A binder for this site has to cover a mostly nonpolar surface, formed by a helix and the neighbouring strands, while accommodating the charged side chains and backbone polar groups around it. The target is a DUF5615 domain-containing protein from the Bacteroidota/Chlorobiota group, and the binder is a 65-residue minibinder.

Target sequence: MSDPVCFYLDEHIPSAVAEGLCNRGVEVVMLSEAEMLGARDEEHLDFARRKGYVVVSHDDDFLRLMAEGHSHSGLVYVPRERSIGEMIRGLRRLADVFVGEGTTGRVEFL

Starting design: SSELLNYFYQELKRLKGDGPITFEWNGIEREFDSKLEFFVYMLNAFKDMSSEEKKEFVEEFKKLQ

Predicted starting complex, target first:
């Protein structure tokens, strides 16, 4: 009944994370697949918002944009120290939490 | 307001060190391993706060400095 979450991974997130999530039934879009490479962070955030995607990124510039009042459909900030396995497990867990609760305006620190 | 959140983001970035940060709000003490983790908490908490609660939060935040 609830819509599944879709994570929008920036280009600095290893493709192995996307593969691991897909293998576990989590919908994922890579920035490169959306042909958004080179776009500004504001453009990425706005694109994800229009699609209902949750942005996943190491870049704290997205947090700055949110402090400035930009609307969004969700963000997961990932510290650079997180391993591929930690990212897959953490994002898989968040996908379960997000089901049925909606993601609009939601911010997570992985 | 966005002005207040941006103020917090900039002030948090100026603090020496990256954590840990201990902060008490509504009788609950929380510990954050980094400034950005604390900022994420603030973002989420602010969504449900009245203007008066935001002012009180600002005053508690200033005690960290």
């Amino acid at each position: 009944m609830s819509d599944p979450v879709c994570f929008y991974l920036d280009e600095h997130i290893p493709s192995a994370v996307a593969e691991g999530l897909c293998n576990r039934g989590v919908e994922v879009v890579m920035l490169s697949e959306a042909e958004m490479l080179g776009a500004r962070d504001e453009e990425h955030l706005d694109f994800a918002r229009r699609k209902g995607y949750v942005v996943v990124s190491h870049d704290d510039d997205f947090l700055r944009l949110m402090a400035e009042g930009h609307s969004h459909s969700g963000l997961v900030y990932v510290p650079r120290e997180r391993s591929i396995g930690e990212m897959i497990r953490g994002l898989r867990r968040l996908a379960d939490v997000f089901v049925g609760e909606g993601t609009t305006g939601r911010v997570e620190f992985l | 307001s966005s002005e207040l959140l941006n103020y917090f983001y900039q002030e948090l970035k100026r603090l020496k060190g990256d954590g840990p940060i201990t902060f008490e709000w509504n009788g609950i003490e929380r510990e954050f391993d980094s400034k950005l983790e604390f900022f994420v908490y603030m973002l989420n908490a602010f969504k449900d706060m009245s203007s008066e609660e935001k002012k009180e939060f600002v005053e508690e935040f200033k005690k960290l400095q």

Every verdict on binding here is a prediction drawn from a computed structure, and neither is measured.

In the starting model, the binder's first helix meets the target helix through Ser2, Leu5, Tyr9 and Lys13. Its second helix spans the target's helix and strands with Leu36, Glu37, Phe39, Val40 and Leu43, and hydrogen-bonds to the target backbone through Asn44 and Lys47. Each variant is made from the running best, initially this design, and compared with it.

L36I changes the branching of a second-helix leucine that rests against the target's Asp60, Leu63 and Tyr77. The predicted change in binding is essentially none. Ile36 keeps its contacts with target Asp60 and Tyr77 and exchanges Leu63 for Phe109, apparently an even trade between side chains of equal size. The starting design remains the running best.

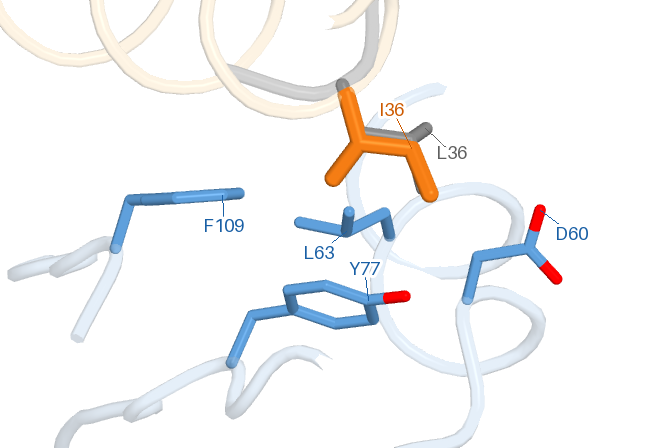
L36I, with the old side chain in gray, the new one in orange, and target Asp60, Leu63, Tyr77 and Phe109 in blue. Throughout, dashed lines are the polar contacts of just the one model drawn; only those that persist from model to model count as bonds in the text.

L5F+F39Y enlarges binder Leu5, which touches target Ala67, and adds a hydroxyl to binder Phe39, which lies on target Leu63 and Ala67. Owing to this pair, the modelled complex weakens greatly. No reliable pose emerges, so the new contacts are unknown. Crowding near Ala67 or burial of the hydroxyl could be responsible, but the edits cannot be separated.

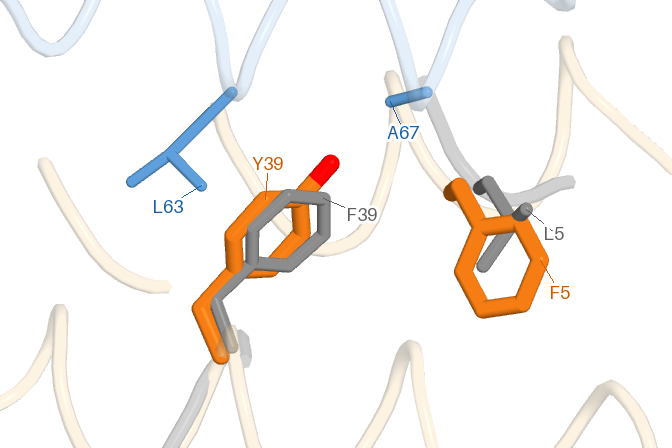
L5F+F39Y beside target Leu63 and Ala67.

F39N replaces that same binder ring, on target Leu63 and Ala67, with a small polar amide. The substitution sharply reduces predicted affinity for the target. The binder can no longer be placed with confidence, which suggests that nonpolar cover over this part of the target helix is central to docking.

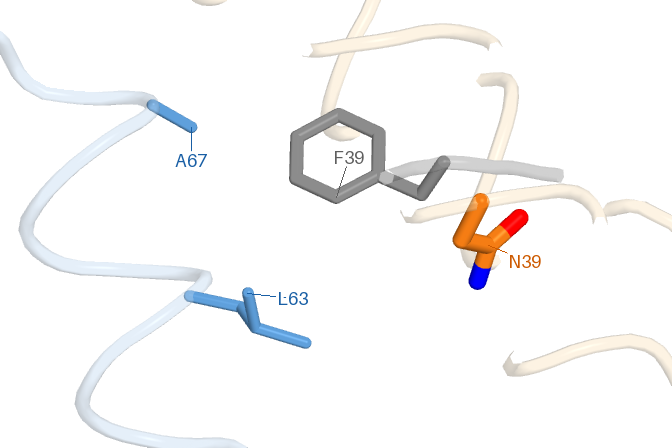
F39N laid onto the earlier pose, with target Leu63 and Ala67.

L43I+K47N alters binder Leu43, which contacts target Val107, and binder Lys47, which hydrogen-bonds to the backbone of target Gly105. Predicted binding with these edits worsens. Ile43 retains Val107 and adds target Met66, while Asn47 only grazes Gly105. The shorter side chain's lost hydrogen bond is a plausible cause, although the isoleucine may contribute.

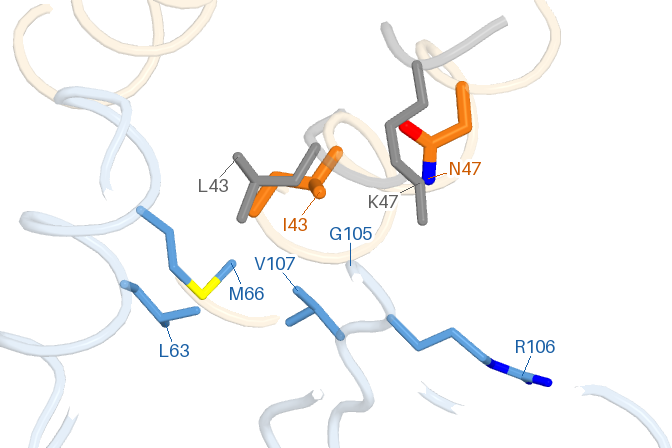
L43I+K47N among target Leu63, Met66, Gly105, Arg106 and Val107.

L5F+Y9E changes the binder's first helix, where Leu5 meets target Ala67, and Tyr9 lies against target Arg64 while hydrogen-bonding to Asp60. The variant enters as a large predicted regression from the running best. Its placement is uncertain. Glutamate removes an aromatic surface and could be repelled by Asp60, though an effect of L5F cannot be excluded.

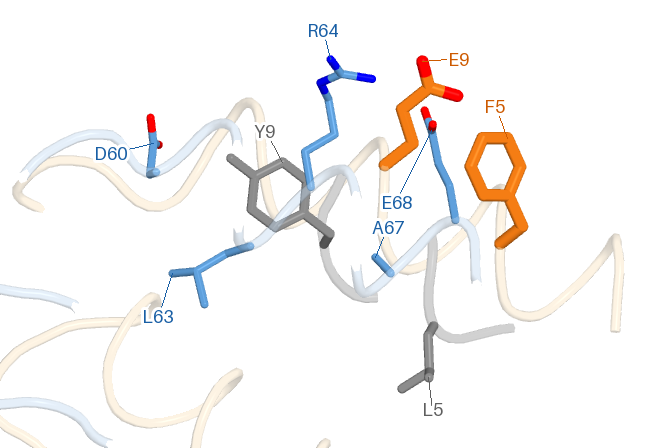
L5F+Y9E laid onto the earlier pose, with target Asp60, Leu63, Arg64, Ala67 and Glu68.

K47Y puts an aromatic ring in place of the binder lysine that bonds to the backbone of target Gly105. The computed change in binding is a decrease. Tyr47 merely brushes target Thr104 and Gly105. Elsewhere, binder Asn6 gains a backbone-to-backbone hydrogen bond with target Ala67, and binder Tyr9 reaches Ala67 but loses its bond to target Asp60. Both replacements of Lys47 forfeit the Gly105 bond, suggesting that a long, flexible donor suits this loop.

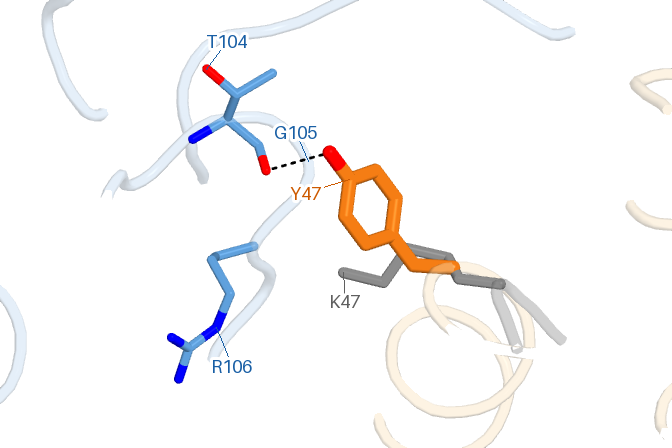
K47Y near target Thr104, Gly105 and Arg106.

E37M+F39W removes the charge of binder Glu37, which leans on target Phe109, and enlarges the binder ring covering target Leu63 and Ala67. With these edits, the complex is predicted to weaken severely. The model offers no dependable arrangement of the chains. Tryptophan may be too bulky for the space phenylalanine fills, but the loss of glutamate could also matter.

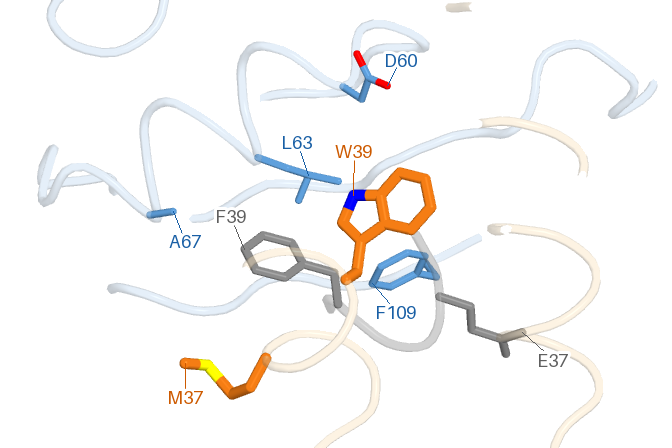
E37M+F39W with target Asp60, Leu63, Ala67 and Phe109.

S2Y+E37V replaces binder Ser2, next to target Glu68, and binder Glu37, against target Phe109. The double substitution greatly reduces expected affinity. There is no trustworthy pose from which to read a cause. Valine's branch close to the backbone generally suits helices poorly, and tyrosine needs much more room than serine, so either edit could be costly.

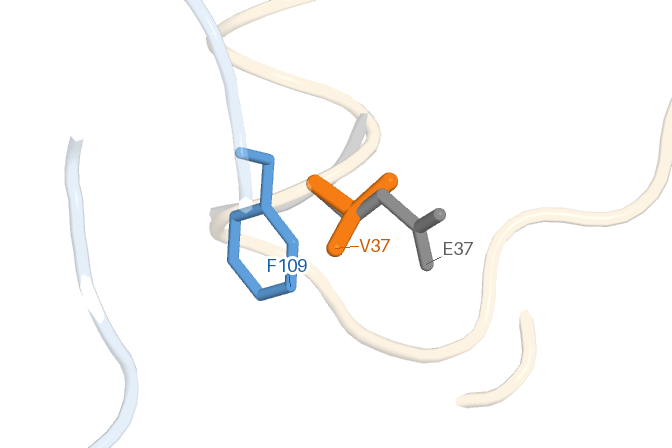
The E37V edit laid onto the earlier pose, beside target Phe109.

Y9R exchanges the binder tyrosine that contacts target Asp60 and Arg64 for a positively charged side chain. Modelled binding with Y9R worsens markedly, and the docking becomes uncertain. Arginine could in principle pair with Asp60, but it would also approach the positive Arg64. Together with the glutamate variant, this suggests that an uncharged ring fits here better than either charge.

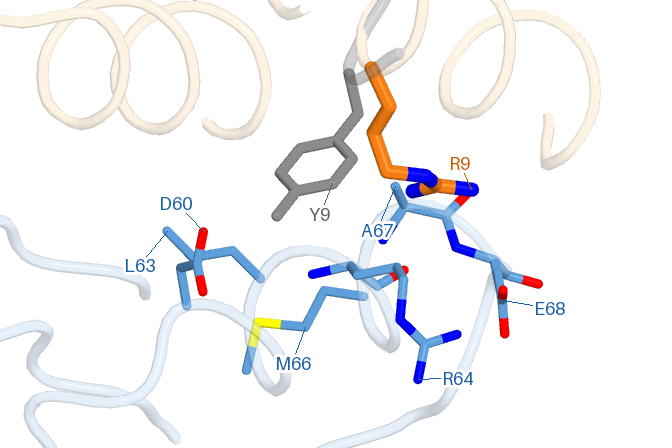
Y9R laid onto the earlier pose, with target residues including Asp60, Leu63, Arg64 and Ala67.

E37Y+V40S changes binder Glu37, on target Phe109, and binder Val40, which nestles among target Leu63, Val107, Glu108 and Phe109. The prediction is a steep regression from the running best. No bound geometry is well supported. Serine probably leaves a central nonpolar patch poorly covered, although its effect is not isolated from the tyrosine's.

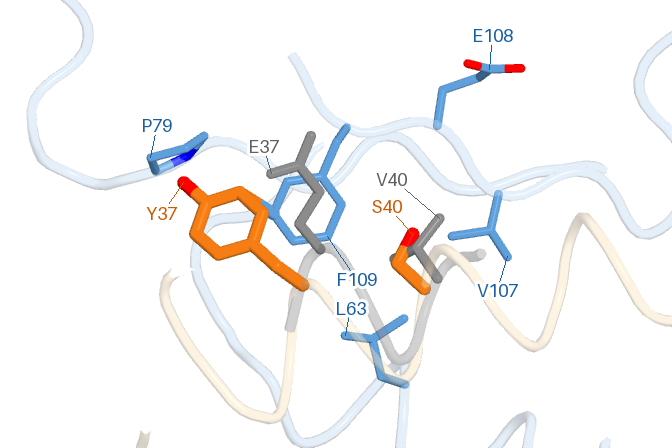
E37Y+V40S with target Leu63, Pro79, Val107, Glu108 and Phe109.

K13Y+E37Y places tyrosines at binder Lys13, which forms a salt bridge with target Asp60, and at binder Glu37, the neighbour of target Phe109. The predicted change in binding is a large decrease. The new contacts cannot be assigned reliably. Tyrosine cannot preserve the salt bridge, but every variant so far that replaces Glu37 also fares badly, so the cause stays unresolved.

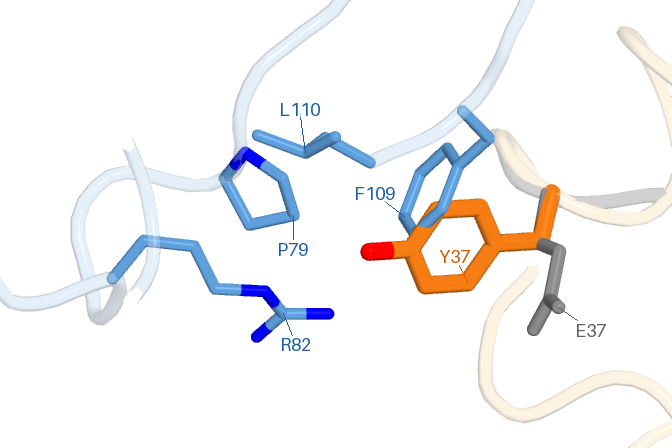
The E37Y edit laid onto the earlier pose, with target Pro79, Arg82, Phe109 and Leu110.

L36A trims the binder leucine against target Asp60, Leu63 and Tyr77 to a methyl group. Owing to L36A, the modelled complex strengthens. Ala36 touches only Tyr77, and contacts rearrange elsewhere. Binder Tyr9 gains packing against target Leu63 and Ala67 while losing its hydrogen bond to Asp60. Binder Asn6 forms a backbone-to-backbone bond with Ala67, and binder Val40 lets go of Leu63.

A likely reading is that less bulk at position 36 allows the binder to settle more favorably against the target helix. Some of these shifts also accompany K47Y, so they are no guarantee of a gain by themselves. L36A is carried forward as the running best.

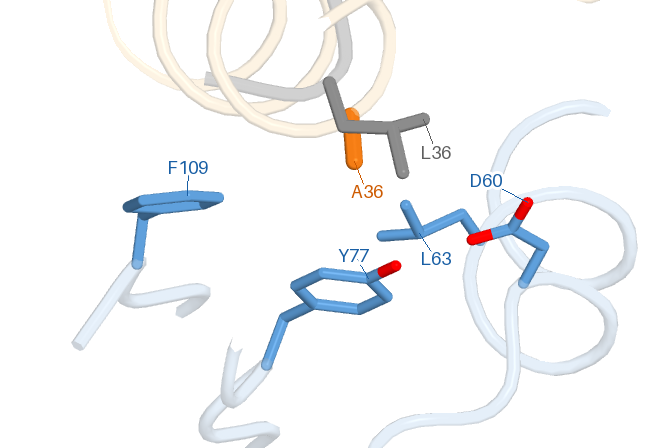
L36A with target Asp60, Leu63, Tyr77 and Phe109.

A36E gives the binder's new alanine, which touches target Tyr77, a longer, acidic side chain. The substitution reduces predicted affinity. Glu36 contacts target Leu63 and Tyr77, and binder Tyr9 gains a hydrogen bond to the backbone of target Asp60. However, the new carboxylate sits close to that of Asp60, and repulsion together with restored bulk probably outweighs the added contacts.

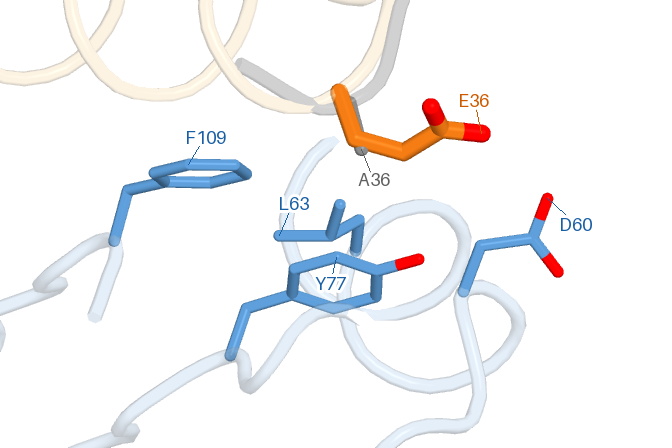
A36E beside target Asp60, Leu63, Tyr77 and Phe109.

N6F+M42S replaces binder Asn6, whose backbone bonds to that of target Ala67, and binder Met42, a second-helix residue without a consistent target contact. Predicted binding with this pair improves. Phe6 lies against target Ala67 and Glu68, while Ser42 likewise has no lasting contact with the target. The ring plausibly extends the binder's cover of the target helix, but an indirect effect of Ser42 is possible, and neither edit is tested alone. Both join L36A in the running best.

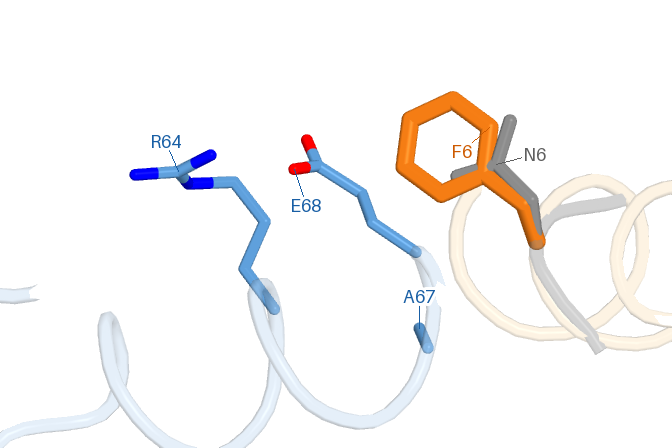
The N6F edit beside target Arg64, Ala67 and Glu68.

S34R+A36F enlarges binder Ser34, a loop residue in glancing contact with target Phe109, and binder Ala36, on target Tyr77. This variant registers as a large computed regression from the running best. The binder finds no convincing placement. A phenyl ring would be expected to crowd a position that seems to prefer little bulk, though the arginine may add its own penalty.

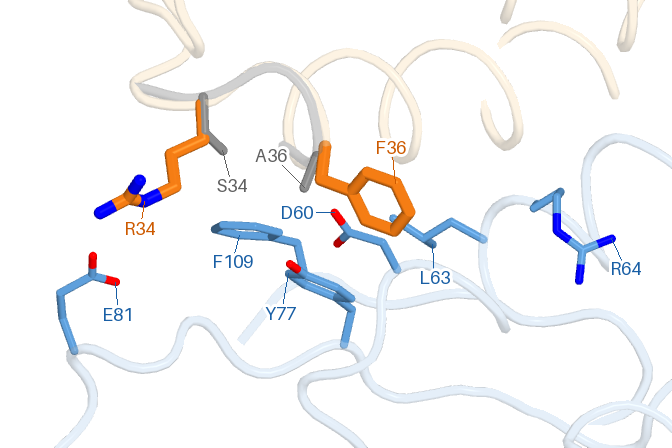
S34R+A36F laid onto the earlier pose, with target residues including Asp60, Tyr77, Glu81 and Phe109.

A36I puts a branched hydrocarbon in place of the binder methyl that meets target Tyr77. The expected change in binding is a decrease. Ile36 touches target Asp60, Tyr77 and Phe109, and binder Val40 regains target Leu63. This agrees with isoleucine earlier matching leucine: both make wider local contact than alanine, but may hold the rest of the binder in a less favorable position.

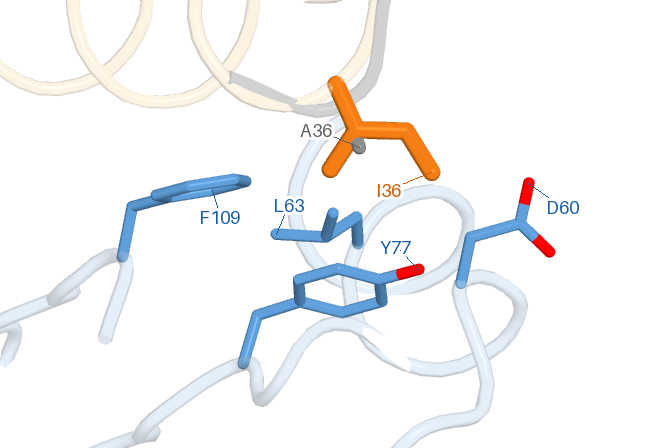
A36I among target Asp60, Leu63, Tyr77 and Phe109.

N44S shortens the binder asparagine that hydrogen-bonds to the backbone of target Val107. As a result, the predicted complex weakens greatly. Ser44 makes no persistent contact with the target, and the binder shifts. Serine is probably too short to reach the strand backbone, which implies that the asparagine's bond helps fix the alignment of the second helix.

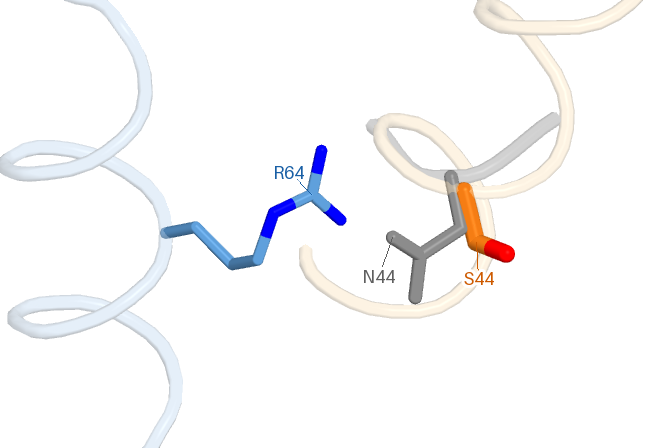
N44S, with the earlier binder laid onto the new pose, near target Arg64.

A36L+E37V restores leucine at binder Ala36, beside target Tyr77, and puts valine at binder Glu37, beside target Phe109. These substitutions strongly reduce computed affinity, leaving the pose undetermined. Leucine reverses an earlier favorable edit, and valine may compound the cost by disturbing the helix or its fit against Phe109.

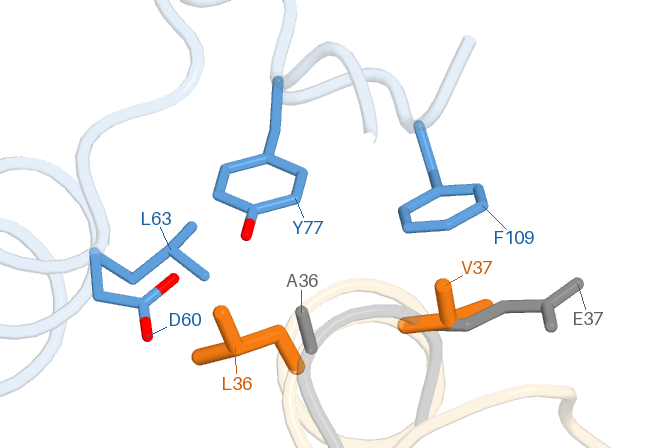
A36L+E37V laid onto the earlier pose, with target Asp60, Leu63, Tyr77 and Phe109.

F6I+F39Y alters binder Phe6, on target Ala67 and Glu68, and binder Phe39, on target Leu63 and Ala67. Predicted binding with these edits worsens drastically. The binder adopts a different pose, in which Ile6 has no stable partner and Tyr39 lies against target Gly105, Arg106 and Val107. Losing one ring and making the other more polar may loosen the hold on the target helix, though their shares are unknown.

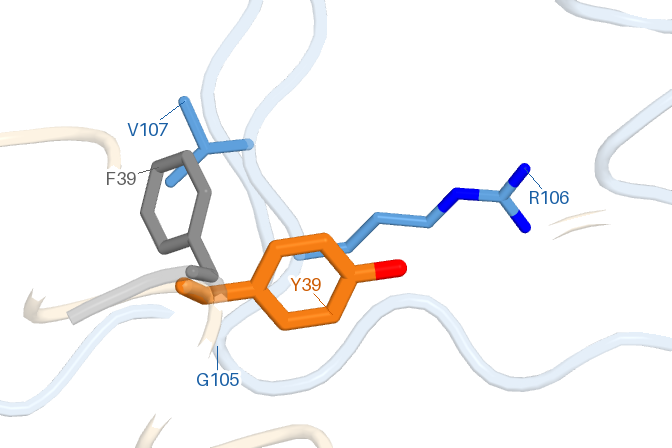
The F39Y edit, with the earlier binder laid onto the new pose, near target Gly105, Arg106 and Val107.

The best design overall is N6F+L36A+M42S. It is predicted to bind far better than the starting design, and its interface is modelled with confidence.

Final sequence: SSELLFYFYQELKRLKGDGPITFEWNGIEREFDSKAEFFVYSLNAFKDMSSEEKKEFVEEFKKLQ

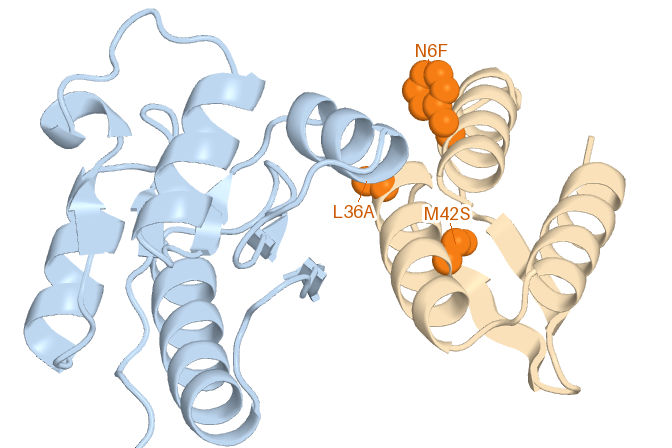
The whole final complex, with the target in pale blue, the binder in pale orange, and the side chains changed by N6F+L36A+M42S as orange spheres.

Against the target helix, the predictions favor nonpolar and aromatic cover around Leu63 and Ala67, supplied by binder Leu5, Phe6, Tyr9 and Phe39. Single edits support the importance of Tyr9 and Phe39, whereas the gain with Phe6 is seen only together with Ser42. Against the target strands, they favor compact nonpolar packing from binder Val40 and Leu43 around target Val107, although both positions are varied only in pairs. At binder position 36, facing target Tyr77, alanine is preferred to every larger residue tried.

The favored polar side chains are those long enough to reach their partners: binder Asn44 for the backbone of target Val107, and binder Lys47 for that of target Gly105. Binder Lys13, paired with target Asp60, and binder Glu37, against target Phe109, also appear worth keeping, on the weaker evidence of combined edits. The predictions argue against bulk or negative charge at binder position 36, charge at position 9, a more polar or larger residue at position 39, and shortening the side chains that bond to the target backbone.